# Designing a minibinder against a spider mite glutathione transferase

How does a small protein cover a surface that is both greasy and charged? On this glutathione transferase from spider mites (Tetranychidae), aromatic side chains lie near lysines, arginines and acidic residues, so a binder must bury hydrocarbon without leaving polar groups unpaired.

Target sequence: MAPVLGYWDFRGLVDPIRLLLAHAGVDYEYKVYKIGPAPEFSKDEFRSIKHEFGFDFPNSPYYIDGDFKLTQKMAILRYLGRKHGLIGSEEAELTRCDLAEQAAEDLAYYLYRSWFAGEEASRKDLSENLPGKLSEFDKFIGSGPFVLGEKVTYSDFLVYSTLDYLRVYDESFLENFDSLKNFLTRIEALPNVDAFIKSDKFSRLPISRQFAWELKKITPEVTETPVSKSSE

Starting binder, 87 residues: MKKVKEVILKFENGVVKRYETKPSSDPEEVVEKVLAIVALQMQLYGILMGSDENVTKEKLKKNIKKLKSSPSGDVAIIDLSIKGPRR

The predicted pose of the binder on its target:
Amino acid sequence: MAPVLGYWDFRGLVDPIRLLLAHAGVDYEYKVYKIGPAPEFSKDEFRSIKHEFGFDFPNSPYYIDGDFKLTQKMAILRYLGRKHGLIGSEEAELTRCDLAEQAAEDLAYYLYRSWFAGEEASRKDLSENLPGKLSEFDKFIGSGPFVLGEKVTYSDFLVYSTLDYLRVYDESFLENFDSLKNFLTRIEALPNVDAFIKSDKFSRLPISRQFAWELKKITPEVTETPVSKSSE
Amino acid sequence: MKKVKEVILKFENGVVKRYETKPSSDPEEVVEKVLAIVALQMQLYGILMGSDENVTKEKLKKNIKKLKSSPSGDVAIIDLSIKGPRR
């Protein structure tokens, strides 16, 4: 039986897992759960059945291979990294993957929190703080080609997904970071990744744009505006 | 009598969001629309943070600690007993 990967119908936490599986040439069943319609946008399609799978910590994304059952994006990524030889082997390599992983996650959560704050506040915050964070990543990747040099690991797909979310949001933030742009190109040049990204199975559209359109449909006369200061 | 044209929404942990609206003589309708927007934003944020919990307009309504008007009457102020996504 092919493994099963389950997630929502969005490009989200599952993204680096799908890229890794594509790169590794793994056949899997992708089980998609839909967010309910406006105005509720209910998570009940998965939430109502999540306890029926026998997961230790029921959630999505999830991975099932026969009797093996796992949740948590990073647990799944690291497991698949080990399973498919996409992980470091010596302490220095393992530590570098750990560092890339945590730095990429920090950047992703920074972007997610920033996007919650509204467009104008987000852009001010990103303009002030993002160049410094990207400069650190640019130096870290350097000439690459990948996080561990010639060896592709799970951490490459995590870094790629995070930077691509930023690029799709506004590519001008990457304008001065040639190493990062070249890294993105190198990941996209991996043959099975290239095929996956060009397929009907992949959508590059950022989740924030999909939801902005849904918000406008519900409340066309209401506009979120910046708060110039936090006050109680 | 002034019409509501602005909504200030305050989370328990100090997160604040601000909305402008076409002036309305129906403050309850405006509040309903803002809560729907906030619920959606919290749903999407939760997905990205790995949460499968639902945040609905109804849940937010049940957790309104205070609903007040500004002294001028043109701002509705919603205090929620729920923490916002940022700390």

Every structure and binding effect here comes from computation rather than measurement. Each mutant is made from the parent, meaning the best design so far, and compared with it.

## Edits at Tyr19, Glu20, Leu40 and Asp52

With lysine in place of Tyr19, aspartate in place of Glu20, asparagine in place of Leu40 and serine in place of Asp52, predicted affinity falls. The binder shifts, and its second strand loses a backbone hydrogen bond to target Thr223. Position 40 leaves target Phe41 and Leu215, while the salt bridge from 52 to target Lys50 becomes a hydrogen bond. Any of these could contribute.

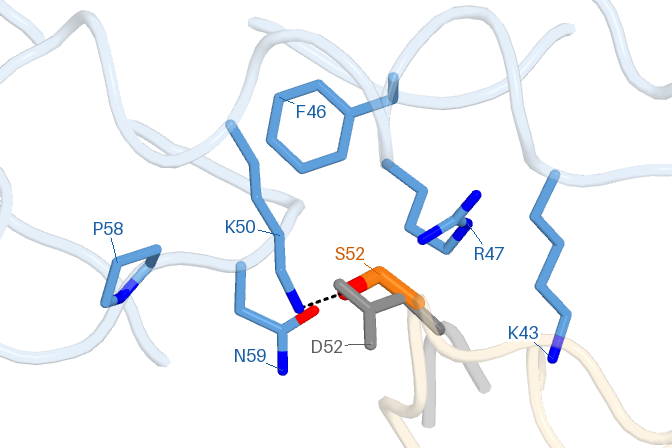
Serine in place of Asp52 near target Arg47 and Lys50, with the old side chain gray, the new one orange and target residues blue. The close-ups each come from a single predicted structure, whose polar contacts are dashed; some don't hold up in repeat predictions, and the text doesn't count them.

## Edits at Thr21, Leu44, Leu48 and Arg86

This mutant has histidine in place of Thr21, valine in place of Leu44, isoleucine in place of Leu48 and tryptophan in place of Arg86, and it scores below the parent. Helix positions 44 and 48 both reach target Phe116, but binder Gln41 and Met42 lose it. Valine and isoleucine branch near the backbone and may fit this helix less well, though neither is tested alone.

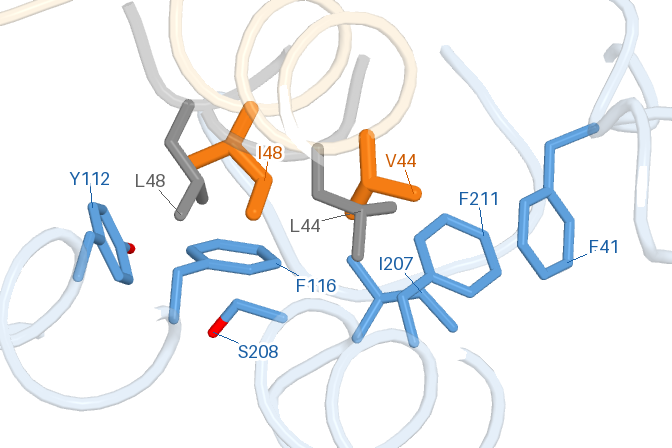
Valine at 44 and isoleucine at 48, with target Tyr112, Phe116, Ile207 and Phe211.

## Leucine in place of Ala36

Leucine in place of Ala36 comes out ahead in the prediction. The helix alanine only grazes target Ile218, whereas leucine reaches target Pro39 and Phe41, probably burying more nonpolar surface. This mutant becomes the parent.

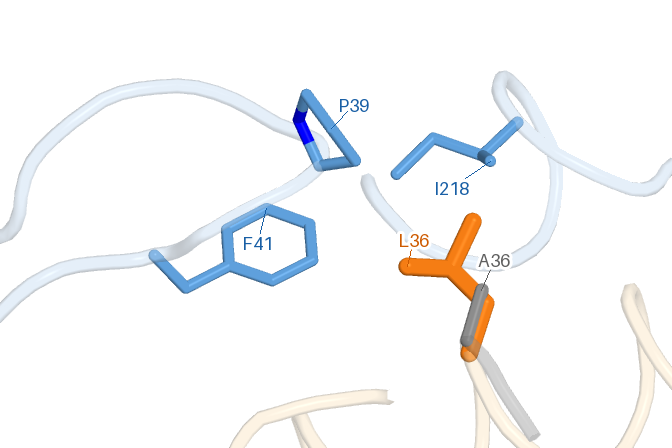
Leucine in place of Ala36, with target Pro39, Phe41 and Ile218.

## Aspartate in place of Leu36

Aspartate in place of Leu36 is expected to give a weaker binder. It rests against target Ile218 and gives up Pro39 and Phe41. A carboxylate likely pays to shed water among these nonpolar neighbours, so leucine stays.

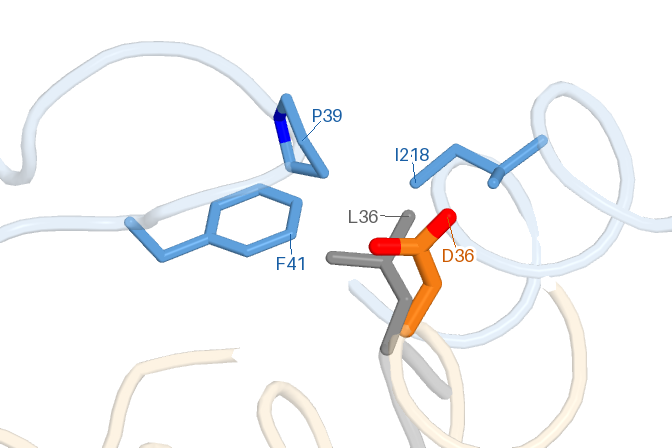
Aspartate in place of Leu36, with target Pro39, Phe41 and Ile218.

## Arginine in place of Lys17

Arginine in place of Lys17 leaves predicted affinity essentially unchanged. Either strand residue forms a salt bridge with target Glu224 and a hydrogen bond to the backbone of target Phe116, which may explain the tie despite some lost packing. The parent keeps lysine.

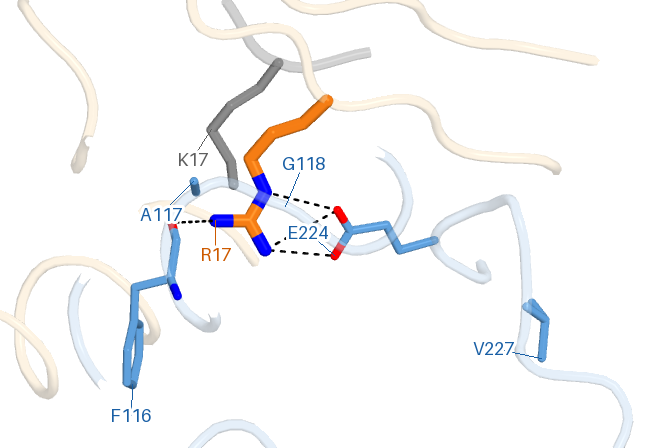
Arginine in place of Lys17, with target Phe116 and Glu224.

## Tyrosine in place of Gln41

For tyrosine in place of Gln41, the predicted effect is negative. The ring keeps this helix position against target Phe116 and adds Leu215, but the hydrogen bond to target Glu224 disappears. Extra packing apparently cannot replace glutamine's fit.

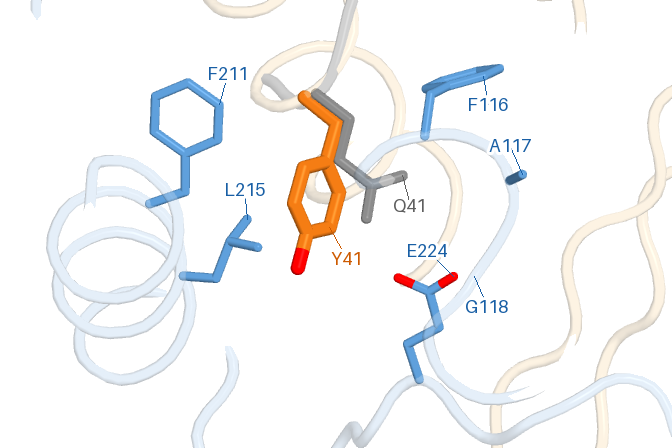
Tyrosine in place of Gln41, with target Phe116, Leu215 and Glu224.

## Tyrosine in place of Lys10

With tyrosine in place of Lys10, predicted affinity falls sharply, and the complex cannot be modelled reliably. This lysine, on the binder's first strand, has no lasting target contact, so the contacts do not explain the drop.

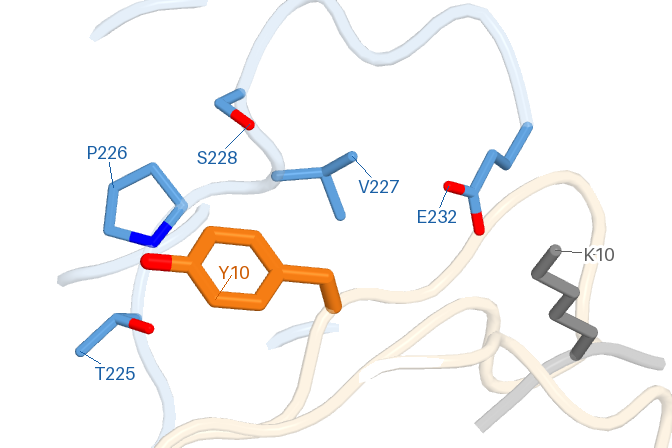
Tyrosine in place of Lys10, laid onto the parent's pose near target Thr225 to Ser228.

## Glycine in place of Ser25

Glycine in place of Ser25 scores far below the parent and leaves the binder's placement uncertain. The serine sits in a loop away from the target. Glycine might loosen the fold, but that is a guess.

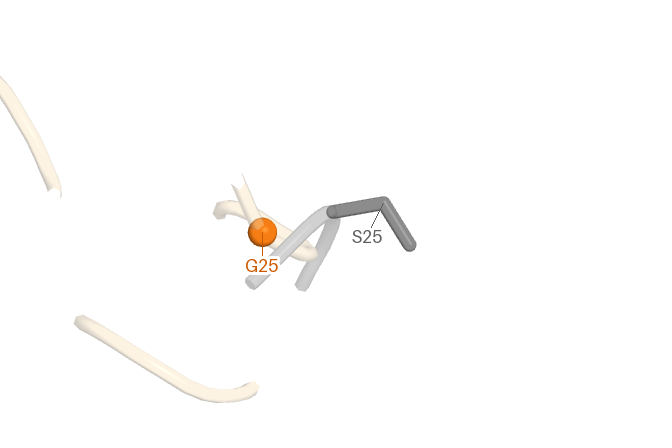
Glycine in place of Ser25, laid onto the parent's pose, with no target residue close enough to draw.

## Edits at Glu20, Tyr45, Gly50 and Asp52

Lysine in place of Glu20, histidine in place of Tyr45, alanine in place of Gly50 and glutamine in place of Asp52 together come out behind in the prediction. Positions 20, 45 and 50 keep their partners. Glutamine gains a hydrogen bond to target Asn59 but cannot form the salt bridge with target Lys50. That loss is one plausible cause, and the smaller ring at 45 is another.

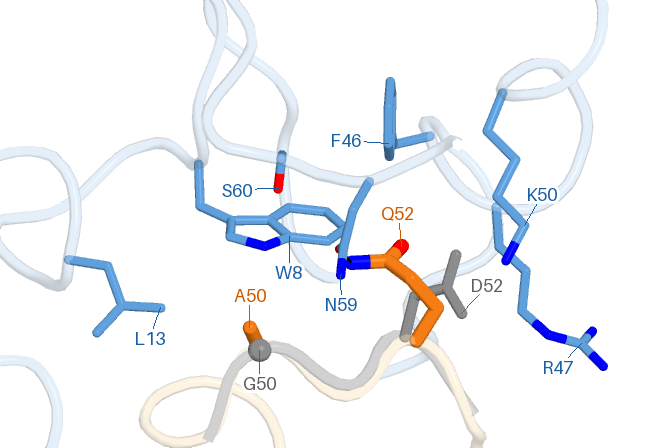
Glutamine at 52 and alanine at 50, with target Phe46, Arg47, Lys50 and Asn59.

## Lysine in place of Gln41

Lysine in place of Gln41 is expected to make a weaker binder. It still lies against target Phe116 and now forms a salt bridge with target Glu224, so the contacts offer no clear reason. Perhaps a neutral amide suits this spot better, since binder Lys17 already pairs with that glutamate.

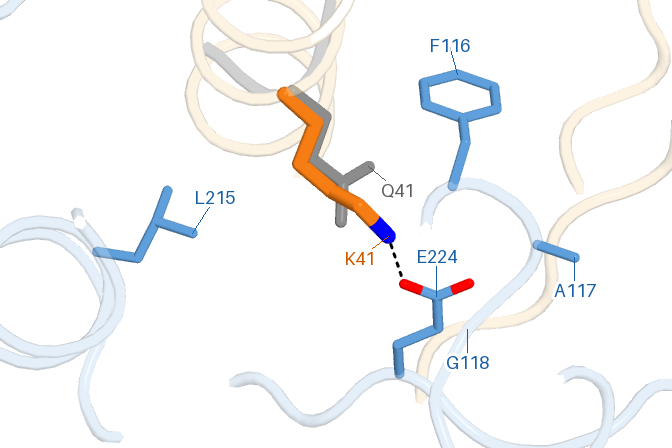
Lysine in place of Gln41, with target Phe116 and Glu224.

## Edits at Val16, Leu36, Gln43 and Ile47

With leucine in place of Val16, alanine in place of Leu36, glutamate in place of Gln43 and glutamate in place of Ile47, the predicted effect is strongly negative. No dependable complex emerges. The parent's Ile47 nestles against target Trp8, Phe10 and Ile35, a poor home for a charge. However, the mutant also undoes the helpful leucine at 36, so the blame may be shared.

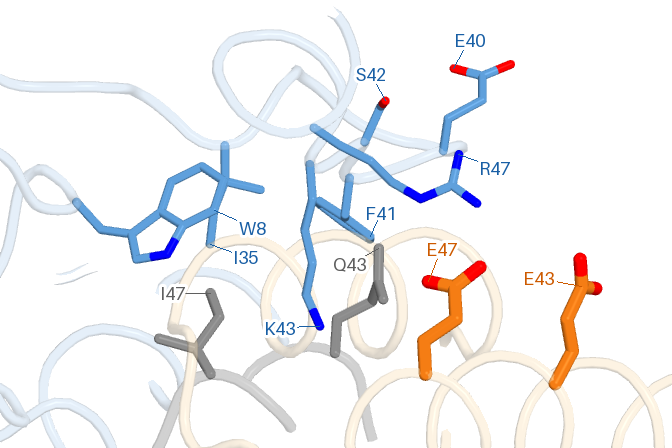
Glutamates at 43 and 47, laid onto the parent's pose near target Trp8, Ile35 and Lys43.

## Edits at Arg18, Met42, Leu44 and Gly50

Given lysine in place of Arg18, leucine in place of Met42, tyrosine in place of Leu44 and alanine in place of Gly50, the binder comes out far behind in the prediction. Its position on the target is unresolved. In the parent, these residues meet target Thr225, Phe116, Phe211 and Asn59, respectively. Tyrosine may crowd the space beside Phe211, but no single edit can be blamed.

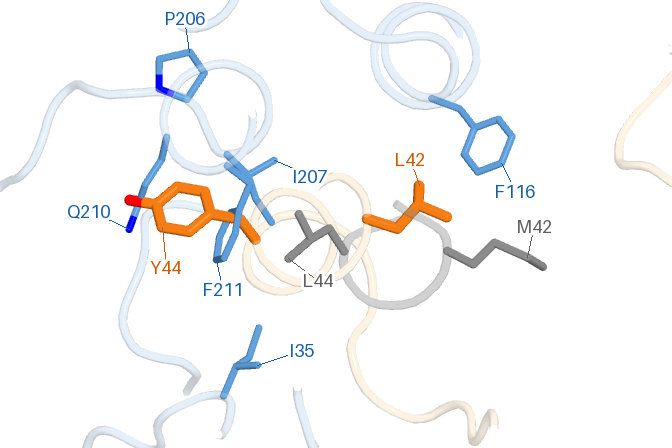
Tyrosine at 44 and leucine at 42, laid onto the parent's pose near target Phe116 and Phe211.

## Edits at Asn13, Glu20, Gln43 and Val75

With aspartate in place of Asn13, glutamine in place of Glu20, serine in place of Gln43 and threonine in place of Val75, predicted affinity rises. Asp13 only brushes target Arg113, and Thr75 makes no lasting target contact. Gln20 preserves the backbone bond to target Thr223, while Ser43 retains only its backbone bond to target Lys43.

Elsewhere, binder Val15, Tyr45 and Met49 gain packing against target Phe116, Trp115 and Arg113, respectively, although Tyr45 leaves Arg113. The binder may seat better overall, but no edit can take individual credit. All four carry into the new parent.

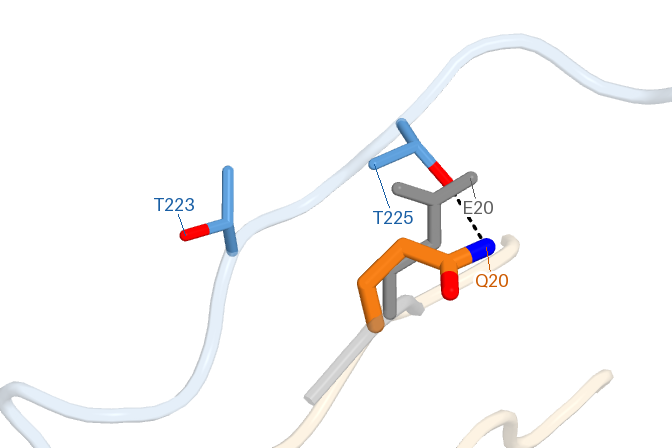
Glutamine in place of Glu20, with target Thr223 and Thr225.

## Edits at Ile37, Gln41, Leu44 and Tyr45

This mutant carries valine in place of Ile37, asparagine in place of Gln41, phenylalanine in place of Leu44 and histidine in place of Tyr45, and is expected to be a much weaker binder. Along the helix, 37 loses target Leu215, 41 its bond to Glu224, 44 its contact with Phe10, and 45 both Tyr112 and Trp115. New contacts form, but apparently do not compensate.

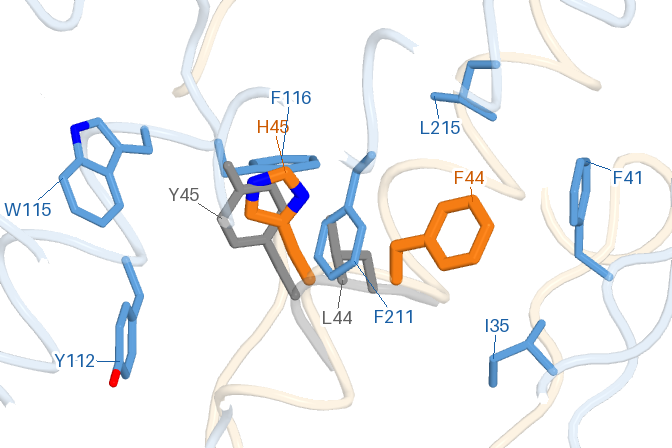
Phenylalanine at 44 and histidine at 45, with target Tyr112, Trp115, Phe116 and Phe211.

## Leucine in place of Asp52

Predicted affinity plunges with leucine in place of Asp52, and no trustworthy arrangement of the pair remains. The loop aspartate lies against target Arg47 and forms a salt bridge with target Lys50. Leucine offers these cations no partner. Together with the serine and glutamine mutants, this suggests that the negative charge matters.

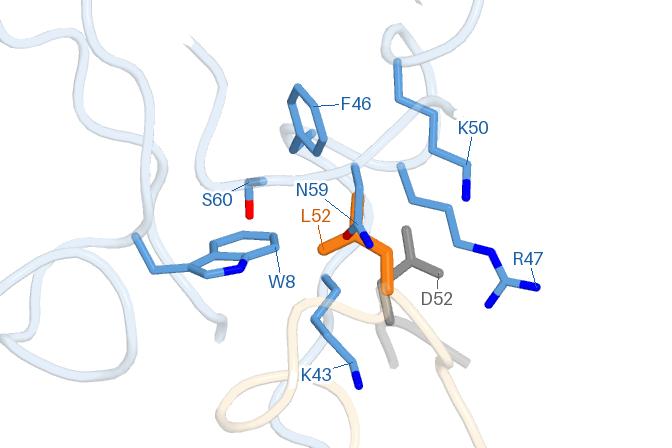
Leucine in place of Asp52, with target Arg47, Lys50 and Asn59.

## Methionine in place of Tyr45

Methionine in place of Tyr45 scores below the parent. Tyrosine spans target Tyr112, Trp115 and Phe116, whereas methionine holds only Tyr112. A broad ring seems to suit this aromatic cluster, consistent with both histidine mutants.

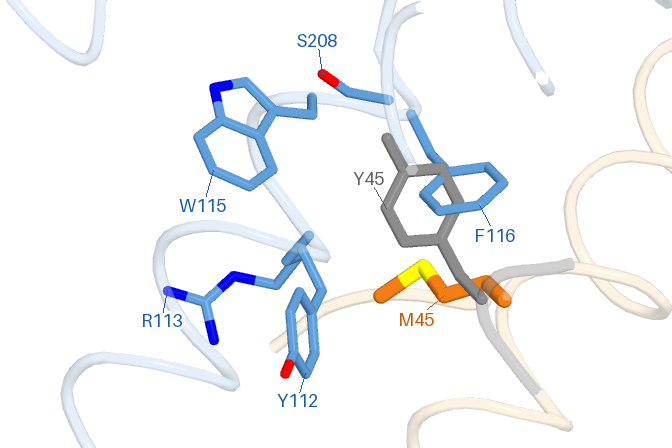
Methionine in place of Tyr45, with target Tyr112, Trp115 and Phe116.

## Edits at Tyr19, Leu48, Asn54 and Arg87

For tryptophan in place of Tyr19, methionine in place of Leu48, aspartate in place of Asn54 and lysine in place of Arg87, the predicted effect is strongly negative. Trp19 adds target Thr223, but Met48 loses target Phe10 and Lys87 lacks the salt bridge to target Glu105. Asp54 pairs with target Arg47, yet brings a like charge beside target Asp44, formerly a hydrogen-bond partner. These losses may add up.

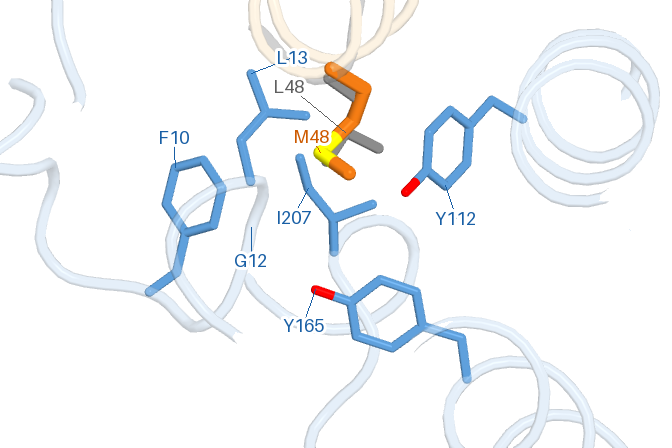
Methionine in place of Leu48, with target Phe10, Gly12, Tyr112 and Ile207.

## What this target wants from a binder

The best design combines Leu36 with Asp13, Gln20, Ser43 and Thr75. It scores far above the starting binder, with a confidently predicted interface.

Final sequence: MKKVKEVILKFEDGVVKRYQTKPSSDPEEVVEKVLLIVALQMSLYGILMGSDENVTKEKLKKNIKKLKSSPSGDTAIIDLSIKGPRR

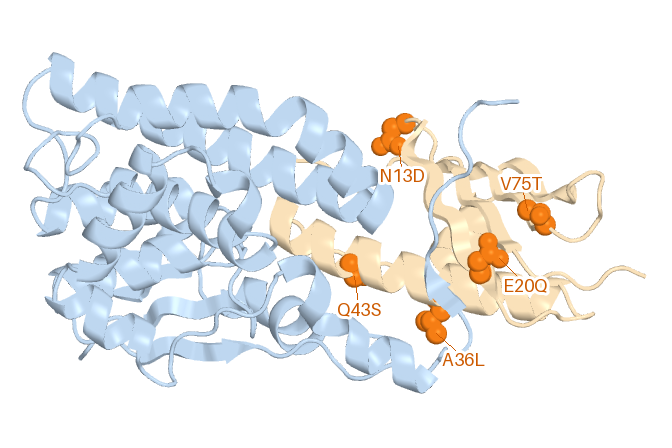
The final complex, with the target pale blue, the binder pale orange and side chains that differ from the start as orange spheres.

The predictions favor a helix with a fitted nonpolar face: leucine at 36 against target Pro39, and tyrosine at 45 against target Tyr112, Trp115 and Phe116. Binder Ile37, Leu40, Leu44, Ile47 and Leu48 complete that face, though they are edited only in groups. Glutamine is preferred at 41, linking target Phe116 and Glu224.

Around this core, the predictions favor aspartate at 52 for target Lys50, and accept lysine or arginine at 17 for target Glu224. The best design also keeps backbone bonds from binder 18 and 20 to target Thr225 and Thr223, a neutral Asn54 beside target Asp44, and Arg87 paired with target Glu105.

The modelled results argue against charge on the nonpolar face, a greasy residue at 52, and smaller or nonaromatic replacements at 45. Binder Lys10 and Ser25 are also best kept, even though neither has a lasting contact with the target.